# Reading the interface between a minibinder and a Replication protein A domain

The target was a Replication protein A 70 kDa DNA-binding subunit B/D first OB fold domain-containing protein from Trifolieae, possibly a single domain of it: MAGRFDFLCDAVPGRTSWRFKVRVSRIWEVTGYMRADQVNAVEMVLLDSKGGKIQATLRKQLLYLFQRMLEEELVYVMSFFTVTPSSGAYRSTHHPYKLVFQMKTRIELCESPEIPRYGLSLSTIAEISAVRG

The starting design was a minibinder of 94 residues: NEEEEEEEDRDRILDFMDEVFDLIDENPDDRALRRLLAQTRRAYRRARRQLRSPRMRRRFDRLFNQFERNARRAPSAGEFEDAMIQFAKDFMRQ

Predicted structure:
């Protein structure tokens, strides 16, 4: 049971017991429509070893639990999410769903050397674009 | 065993918190605070019935009573939310 990871491409609504190994490729704060000077959510794009990408939302009420643990370019094992349709006006990924953090969501910094560290994805994208050019 | 029961009860209390945060997000109007509190009490009773560990039940009750005292005095939905956030902080610290 330990050691197996799900892939982001398989994420579907109804199941919450997911276990992903992911890099936080982008992370940003979103202000509320009514309270533009207050953080309403943290949004992020997660990337897995198969190159799958998914958007994840950390809502205001849970910021104090998770926000300080999350840094761009770091790799985590993340488990227990609600999966919902991705229907926002500005989508950050092509995935039809997104992940929503819950109180029982667990995130653990992954120190495994198998996962790329800061900056790798930008260089890889440039190399792929040049070849396919 | 007792450790597994307490971990399951922990998850049930975390689910309770997620439910209340959803209720708060759905009821932003300050005039709905009494309804919000009533809905929160119902969620608390439902979650409490599912707890298997007496230790976890006592802990849940203690923290919920503290929450309820603060929530009754909340003049706004934001302060009601702050009371639930404090409940969550206190629970996670223990």
């Amino acid at each position: 049971m330990a050691g197996r990871f799900d892939f982001l491409c398989d994420a579907v609504p109804g199941r919450t017991s997911w276990r992903f190994k992911v890099r936080v490729s982008r992370i940003w704060e979103v202000t509320g429509y009514m309270r533009a000077d207050q953080v309403n959510a943290v949004e992020m794009v997660l990337l897995d070893s198969k190159g799958g990408k998914i958007q994840a939302t950390l809502r205001k009420q849970l910021l104090y639990l998770f926000q300080r643990m999350l840094e761009e370019e770091l790799v985590y094992v993340m488990s227990f999410f609600t999966v919902t349709p991705s229907s926002g006006a500005y989508r950050s990924t092509h995935h039809p769903y997104k992940l929503v953090f819950q109180m029982k969501t667990r995130i653990e910094l992954c120190e495994s050397p198998e996962i790329p560290r800061y900056g790798l994805s930008l260089s890889t994208i440039a190399e792929i674009s040049a070849v396919r050019g | 065993n007792e450790e597994e029961e307490e971990e399951e009860d922990r998850d049930r209390i975390l689910d309770f918190m997620d439910e209340v945060f959803d209720l708060i997000d759905e009821n932003p109007d300050d005039r709905a605070l009494r309804r919000l509190l009533a809905q929160t009490r119902r969620a608390y009773r439902r979650a409490r019935r599912q707890l298997r560990s007496p230790r976890m039940r006592r802990r849940f009750d203690r923290l919920f009573n503290q929450f309820e005292r603060n929530a009754r005095r909340a003049p706004s939905a934001g302060e009601f939310e702050d009371a639930m956030i404090q409940f969550a902080k206190d629970f996670m610290r223990q």

The site on the target combined Arg59 on a strand, a helical stretch bearing Lys60, Gln61, Leu62, Tyr64 and Leu65, and a loop bearing Gln102, Met103 and Lys104. The binder faced it with helices 1 and 4. Each round made one or two swaps in the current lead, meaning the best binder design up to that point. All structures and outcomes here were predicted by computation, and none was measured.

## Helix 1 and the target surface around Met103

Round 1 put leucine in place of Phe21, whose ring rested against the target's Gln61, Leu62 and Met103. The predicted effect on binding was a loss, and the starting design remained the current lead. The variant could not be placed reliably on the target. Leucine is hydrophobic too, but probably could not cover the same surface as a broad aromatic ring.

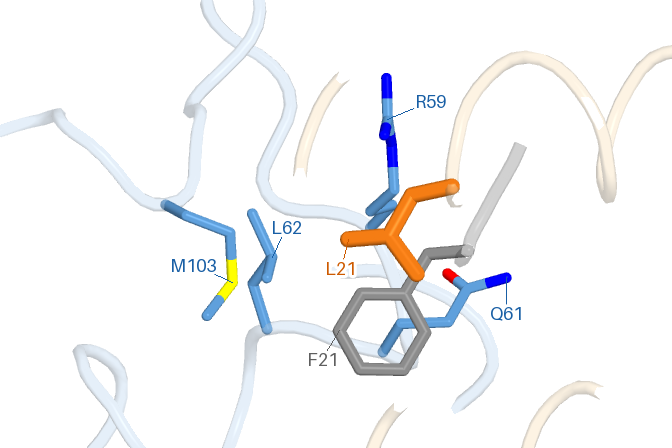
Leucine in place of Phe21, with the old side chain gray, the new one orange, and the target's Arg59, Gln61, Leu62 and Met103 blue. Throughout, dashed lines are the polar contacts of just the one model drawn; only those that persist from model to model count as bonds in the text.

Round 2 put glutamate in place of Leu14, which lay against the target's Met103 and Lys104. This variant was predicted to bind less tightly than the current lead and was dropped. No dependable arrangement of the complex emerged. A neighboring lysine might attract an acid, but replacing a nonpolar contact with a charge probably cost more than it returned.

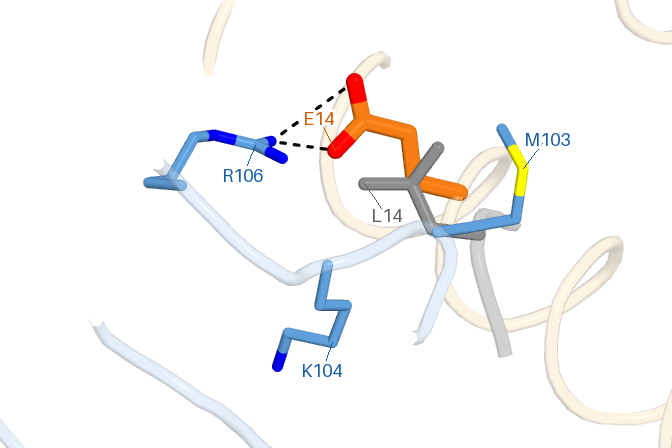
Glutamate in place of Leu14, near the target's Met103, Lys104 and Arg106.

Round 3 combined histidine in place of Asp18 with glutamate in place of Asp22. Both aspartates formed salt bridges with the target's Arg59, and Asp18 also contacted the target's Gln102 and Met103, hydrogen bonding to the latter's backbone. Grafting the pair onto the current lead loosened its predicted grip, so neither was kept. The binding geometry was uncertain. Losing the Asp18 carboxylate was a plausible cause, though the two swaps were not separated.

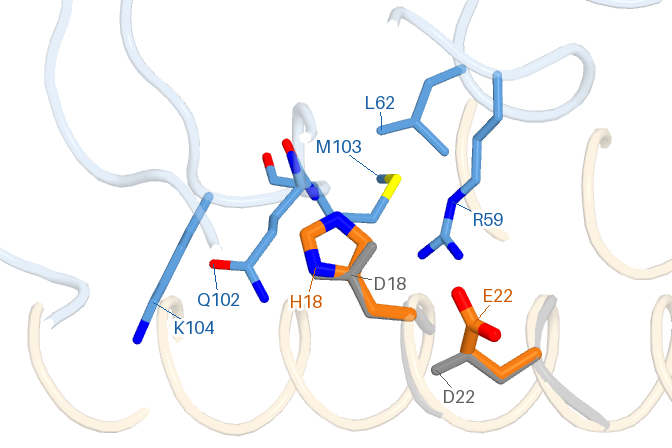
Histidine in place of Asp18 and glutamate in place of Asp22, overlaid on the earlier pose beside the target's Arg59, Gln102 and Met103.

Round 4 put tryptophan in place of Asp11, which had no steady partner, and arginine in place of Leu14, the neighbor of the target's Met103 and Lys104. As I read the prediction, this was a loss for binding, and the pair was discarded. The variant found no convincing position. Arginine may have been repelled by the target's Lys104, but the bulky tryptophan could also have contributed.

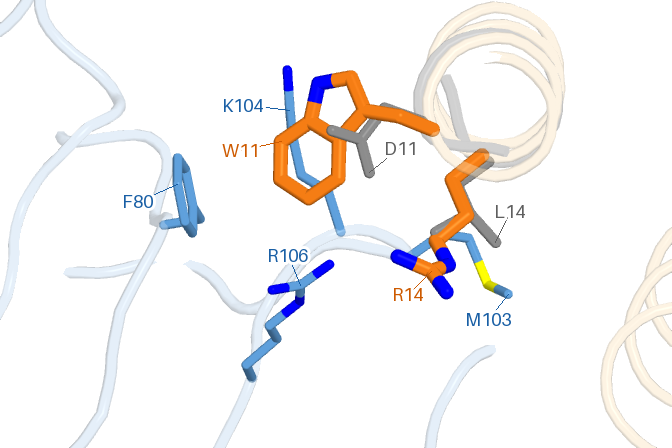
Tryptophan in place of Asp11 and arginine in place of Leu14, near the target's Phe80, Met103, Lys104 and Arg106.

Round 5 tried valine in place of the unpartnered Asp11. When it was introduced, the modelled complex was about as tight as before, and the current lead stood. Valine only grazed the target's Lys104, suggesting that this position lay at the rim of the interface.

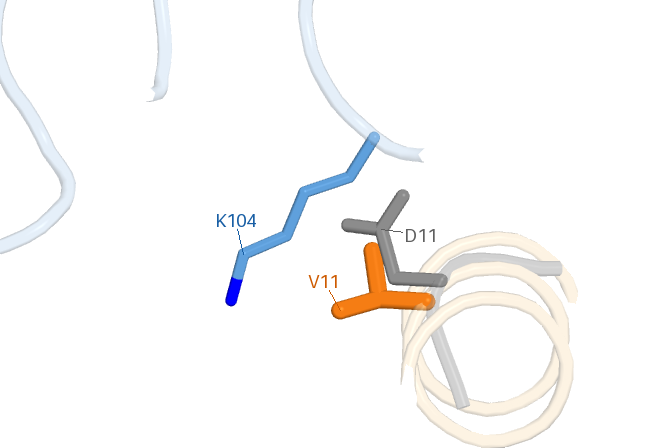
Valine in place of Asp11, beside the target's Lys104.

Round 6 put isoleucine in place of Asp18 and tryptophan in place of Asp22, the two acids paired with the target's Arg59. One would expect this variant, from the computation, to bind more weakly, and it was set aside. Its placement was unreliable. Neither new side chain could form a salt bridge, nor could isoleucine's hydrogen bond to the backbone of the target's Met103, so lost polar contacts were a likely cause.

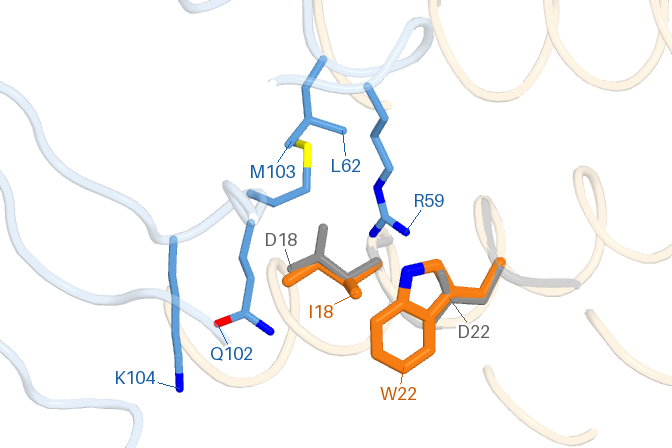
Isoleucine in place of Asp18 and tryptophan in place of Asp22, overlaid on the earlier pose beside the target's Arg59, Gln102 and Met103.

## A binder loop and the target's loop

Round 7 put threonine in place of Ser76, a loop residue with no steady target contact. The computed verdict on binding was essentially no change, and serine stayed. Threonine found no partner either, which probably explained the result. Elsewhere, the binder's Asp11 settled against the target's Lys104 without evident benefit.

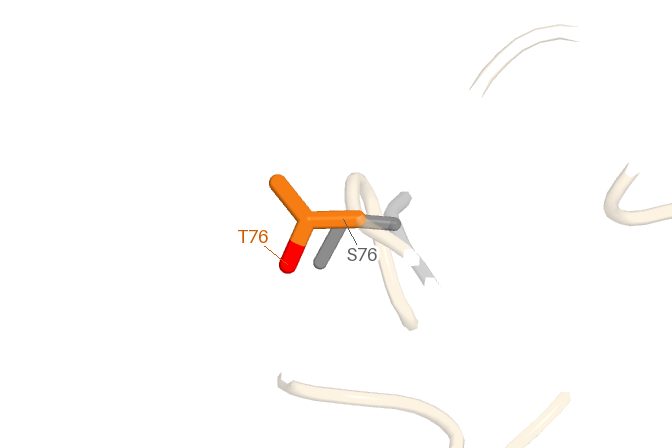
Threonine in place of Ser76, with no target residue close enough to draw.

Round 8 put histidine in place of Leu14, where helix 1 met Met103 and Lys104 of the target's loop. The histidine variant was predicted to bind less tightly than the current lead and was rejected. No trustworthy pose emerged. A flat, polar ring was probably a poor substitute for leucine against methionine and the hydrocarbon stem of lysine.

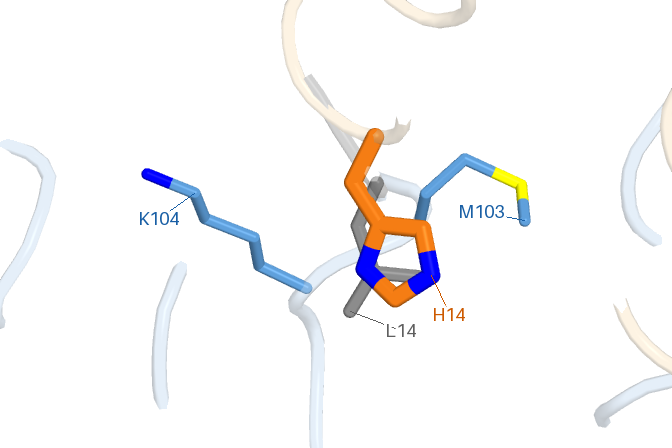
Histidine in place of Leu14, beside the target's Met103 and Lys104.

## The polar patch from the target's Arg59 to Gln61

Round 9 put threonine in place of Asp22, a salt bridge partner of the target's Arg59. Grafting it onto the current lead left the predicted grip about the same, and aspartate was retained. Threonine only brushed that arginine, so this bridge appeared dispensable. That cast suspicion on the loss of Asp18 in the earlier double swaps, although larger residues at position 22 might have caused trouble of their own.

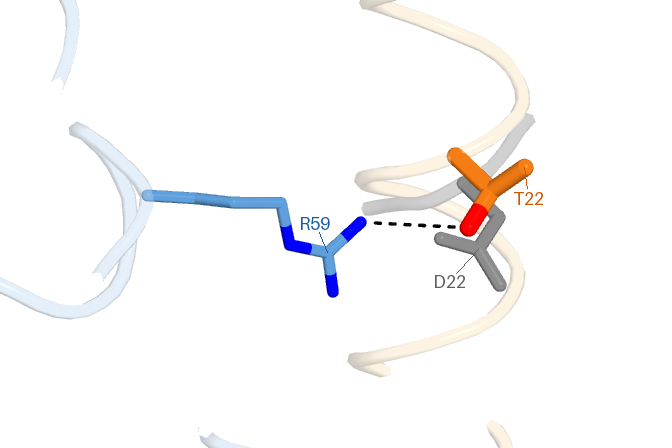
Threonine in place of Asp22, beside the target's Arg59.

Round 10 put glutamine in place of Glu81 on helix 4. The glutamate formed a salt bridge with the target's Lys60, and both touched and hydrogen bonded to the target's Gln61. I read the prediction as a non-event for binding, and the swap was not adopted. The amide kept the Gln61 interactions but lost the bridge, suggesting that the charge added little in this geometry.

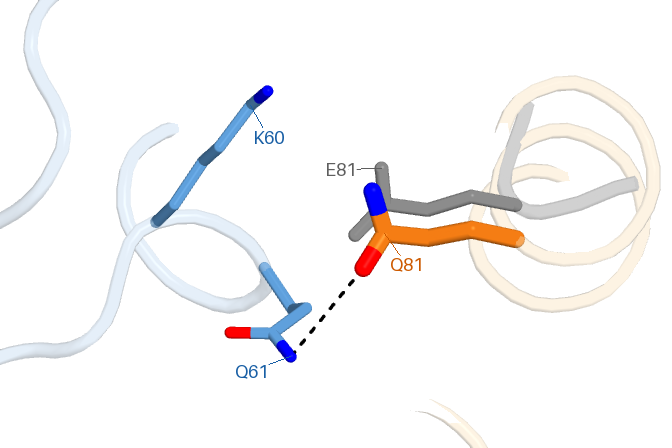
Glutamine in place of Glu81, beside the target's Lys60 and Gln61.

## Binder position 17 and the target's Met103

Round 11 put glutamine in place of Met17, which leaned from helix 1 onto the target's Met103. With glutamine introduced, the complex was predicted to be weaker, and methionine stayed. The binder's position was left in doubt. The two side chains are similar in length, so the likely problem was a polar amide in a greasy contact.

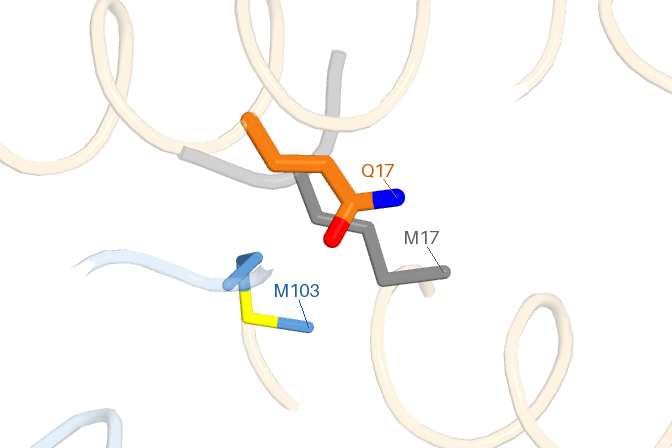
Glutamine in place of Met17, beside the target's Met103.

Round 12 put isoleucine in place of Met17, at the same contact with the target's Met103. This variant was expected to bind more tightly, and it became the current lead. Isoleucine preserved the contact, while the binder's Phe21 lost its own with Met103. The contacts alone did not explain the gain, though a less flexible hydrophobic side chain may have been cheaper to hold in place.

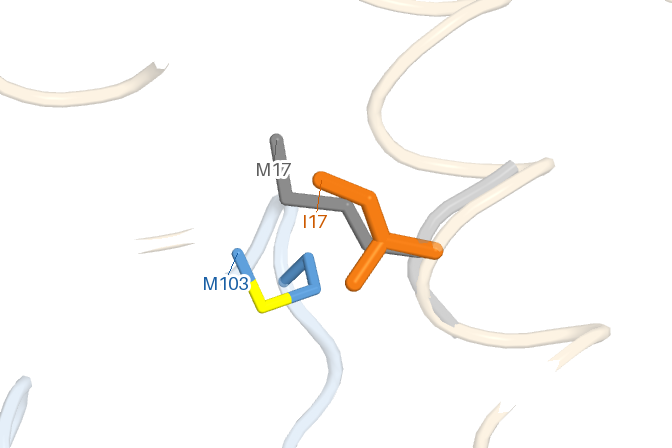
Isoleucine in place of Met17, beside the target's Met103.

## The binder's scaffold and the target's helical stretch

Round 13 put lysine in place of Pro75, a loop residue without a steady partner on the target. The predicted call was no real change in binding, and proline was kept. Lysine did not engage the target either. The binder's Arg10 no longer sat near the target's Arg106, but separating these like charges brought no apparent advantage.

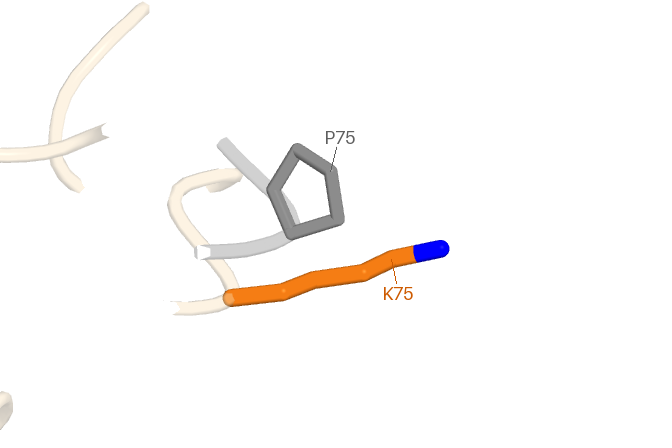
Lysine in place of Pro75, with no target residue close enough to draw.

Round 14 put lysine in place of Phe21, which now rested on the target's Gln61 and Leu62. The variant was predicted to bind far less tightly than the current lead and was abandoned. It had no well-defined placement. Lysine probably both gave up the ring's packing and brought positive charge near the target's Arg59.

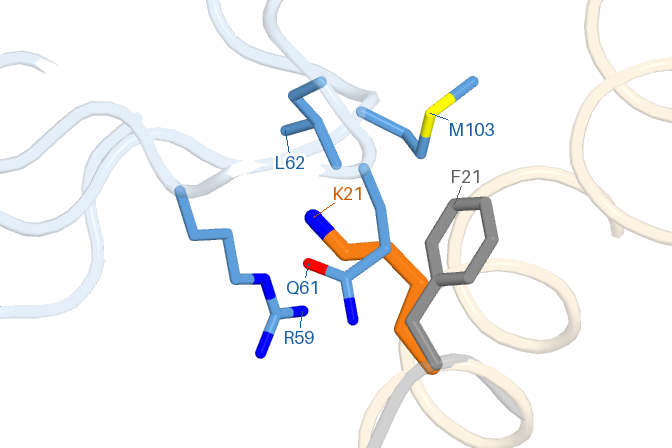
Lysine in place of Phe21, overlaid on the earlier pose beside the target's Arg59, Gln61, Leu62 and Met103.

Round 15 combined isoleucine in place of Arg57 with aspartate in place of Glu81. Arg57, on helix 3, had no steady target contact, whereas Glu81 engaged the target's Lys60 and Gln61. Grafting both onto the current lead greatly improved its predicted grip, and both were carried forward.

Asp81 kept the salt bridge, hydrogen bond and packing that glutamate had made. Ile57 found no target partner, and the binder's Ile85 lost contact with the target's Tyr64. The shorter acid may have held its partners with less freedom, or isoleucine may have influenced the binder's fold, but neither swap could be credited alone.

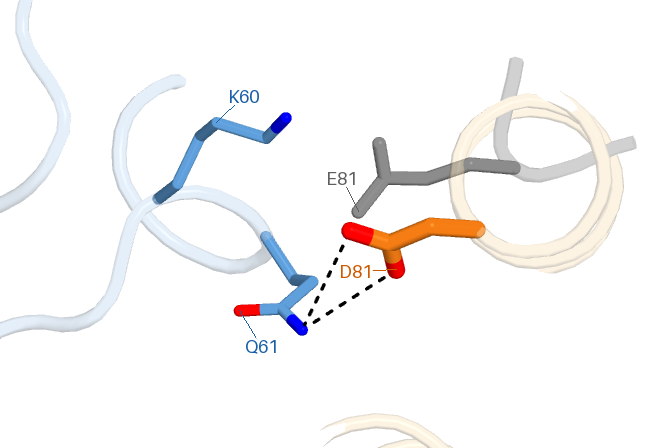
Aspartate in place of Glu81, beside the target's Lys60 and Gln61.

## The packing faces of helices 1 and 4

Round 16 put glutamine in place of Phe21, still seated on the target's Gln61 and Leu62. To my eye, the prediction showed a large loss for binding, and phenylalanine stayed. Glutamine reached Gln61 but not Leu62, and the binder's Met92 parted from the target's Leu65. Together with the leucine and lysine results, this suggested a need for a large nonpolar surface here.

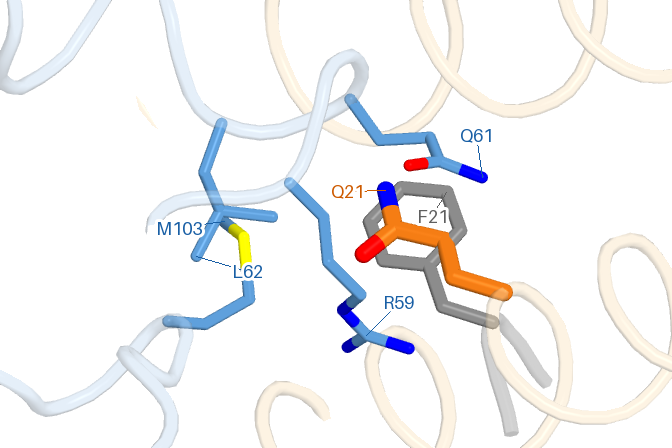
Glutamine in place of Phe21, near the target's Arg59, Gln61, Leu62 and Met103.

Round 17 put isoleucine in place of Leu14, against the target's Met103 and Lys104. When it was introduced, the modelled complex was far weaker, and leucine was retained. Isoleucine kept both partners, and the binder's Phe21 regained Met103. However, the binder's Asp11 and Met92 lost the target's Lys104 and Leu65, respectively. Branching closer to the backbone may have shifted how the helices sat, implying that shape mattered as well as hydrophobicity.

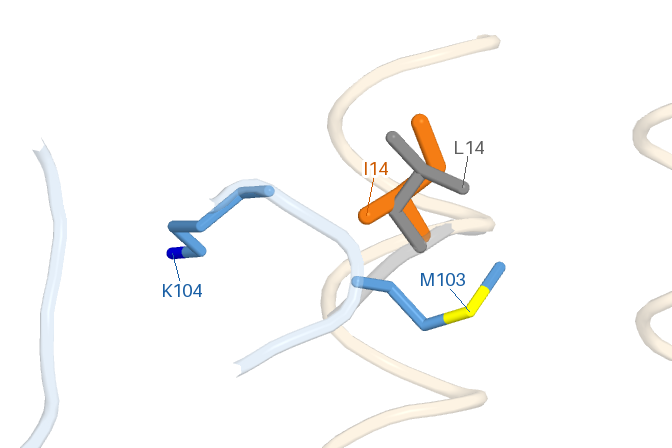
Isoleucine in place of Leu14, beside the target's Met103 and Lys104.

Round 18 put serine in place of Ala88 on helix 4, which only skimmed the target's Tyr64 and Met103. The serine variant was expected to bind more tightly, and it became the current lead. Ser88 nestled against Met103 and formed hydrogen bonds with Tyr64, including through the backbone. Its hydroxyl probably supplied a polar partner for the tyrosine while adding little bulk.

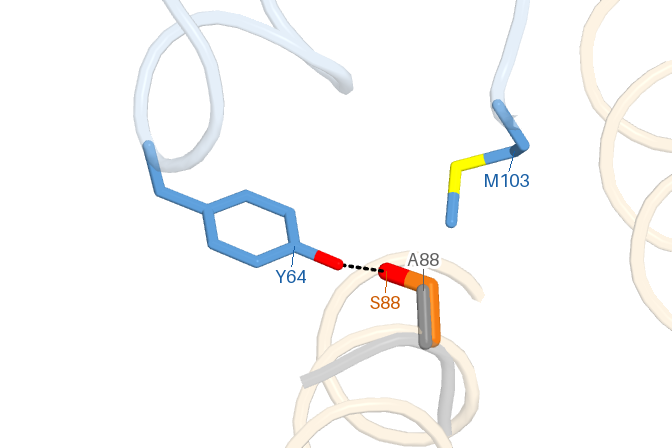
Serine in place of Ala88, beside the target's Tyr64 and Met103.

## The whole interface

The best design carried Ile17, Ile57, Asp81 and Ser88. It was predicted to bind far better than the starting design, with a confidently modelled interface.

Its sequence was: NEEEEEEEDRDRILDFIDEVFDLIDENPDDRALRRLLAQTRRAYRRARRQLRSPRMIRRFDRLFNQFERNARRAPSAGEFDDAMIQFSKDFMRQ

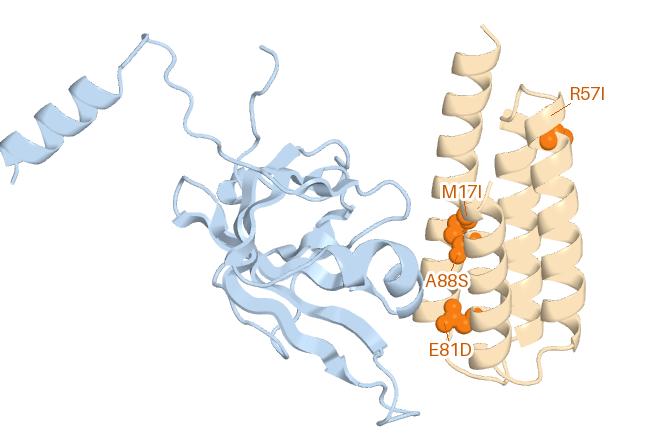
The final complex, with the target pale blue, the binder pale orange, and side chains that differ from the start as orange spheres.

The predictions favored a precisely shaped nonpolar center on binder helix 1: leucine at 14 against the target's Met103 and Lys104, isoleucine at 17 against its Met103, and phenylalanine at 21 over its Gln61 and Leu62. Every polar or charged replacement tried there fared worse, as did isoleucine at 14 and leucine at 21, so these were the swaps to avoid.

Around that center, the predictions favored keeping the binder's Asp18, hydrogen bonded to the backbone of the target's Met103, although it was changed only alongside Asp22. On helix 4 they favored a small hydroxyl at 88 for the target's Tyr64, and aspartate at 81 for its Lys60 and Gln61, the latter tested only together with Ile57. The binder's Asp15 and Asp25 paired with the target's Lys104 and Arg59, and its Ile85, Lys89 and Met92 lined the target's helical stretch, but none of these was varied. Binder positions 11, 22, 75 and 76 each tolerated a single swap without predicted gain.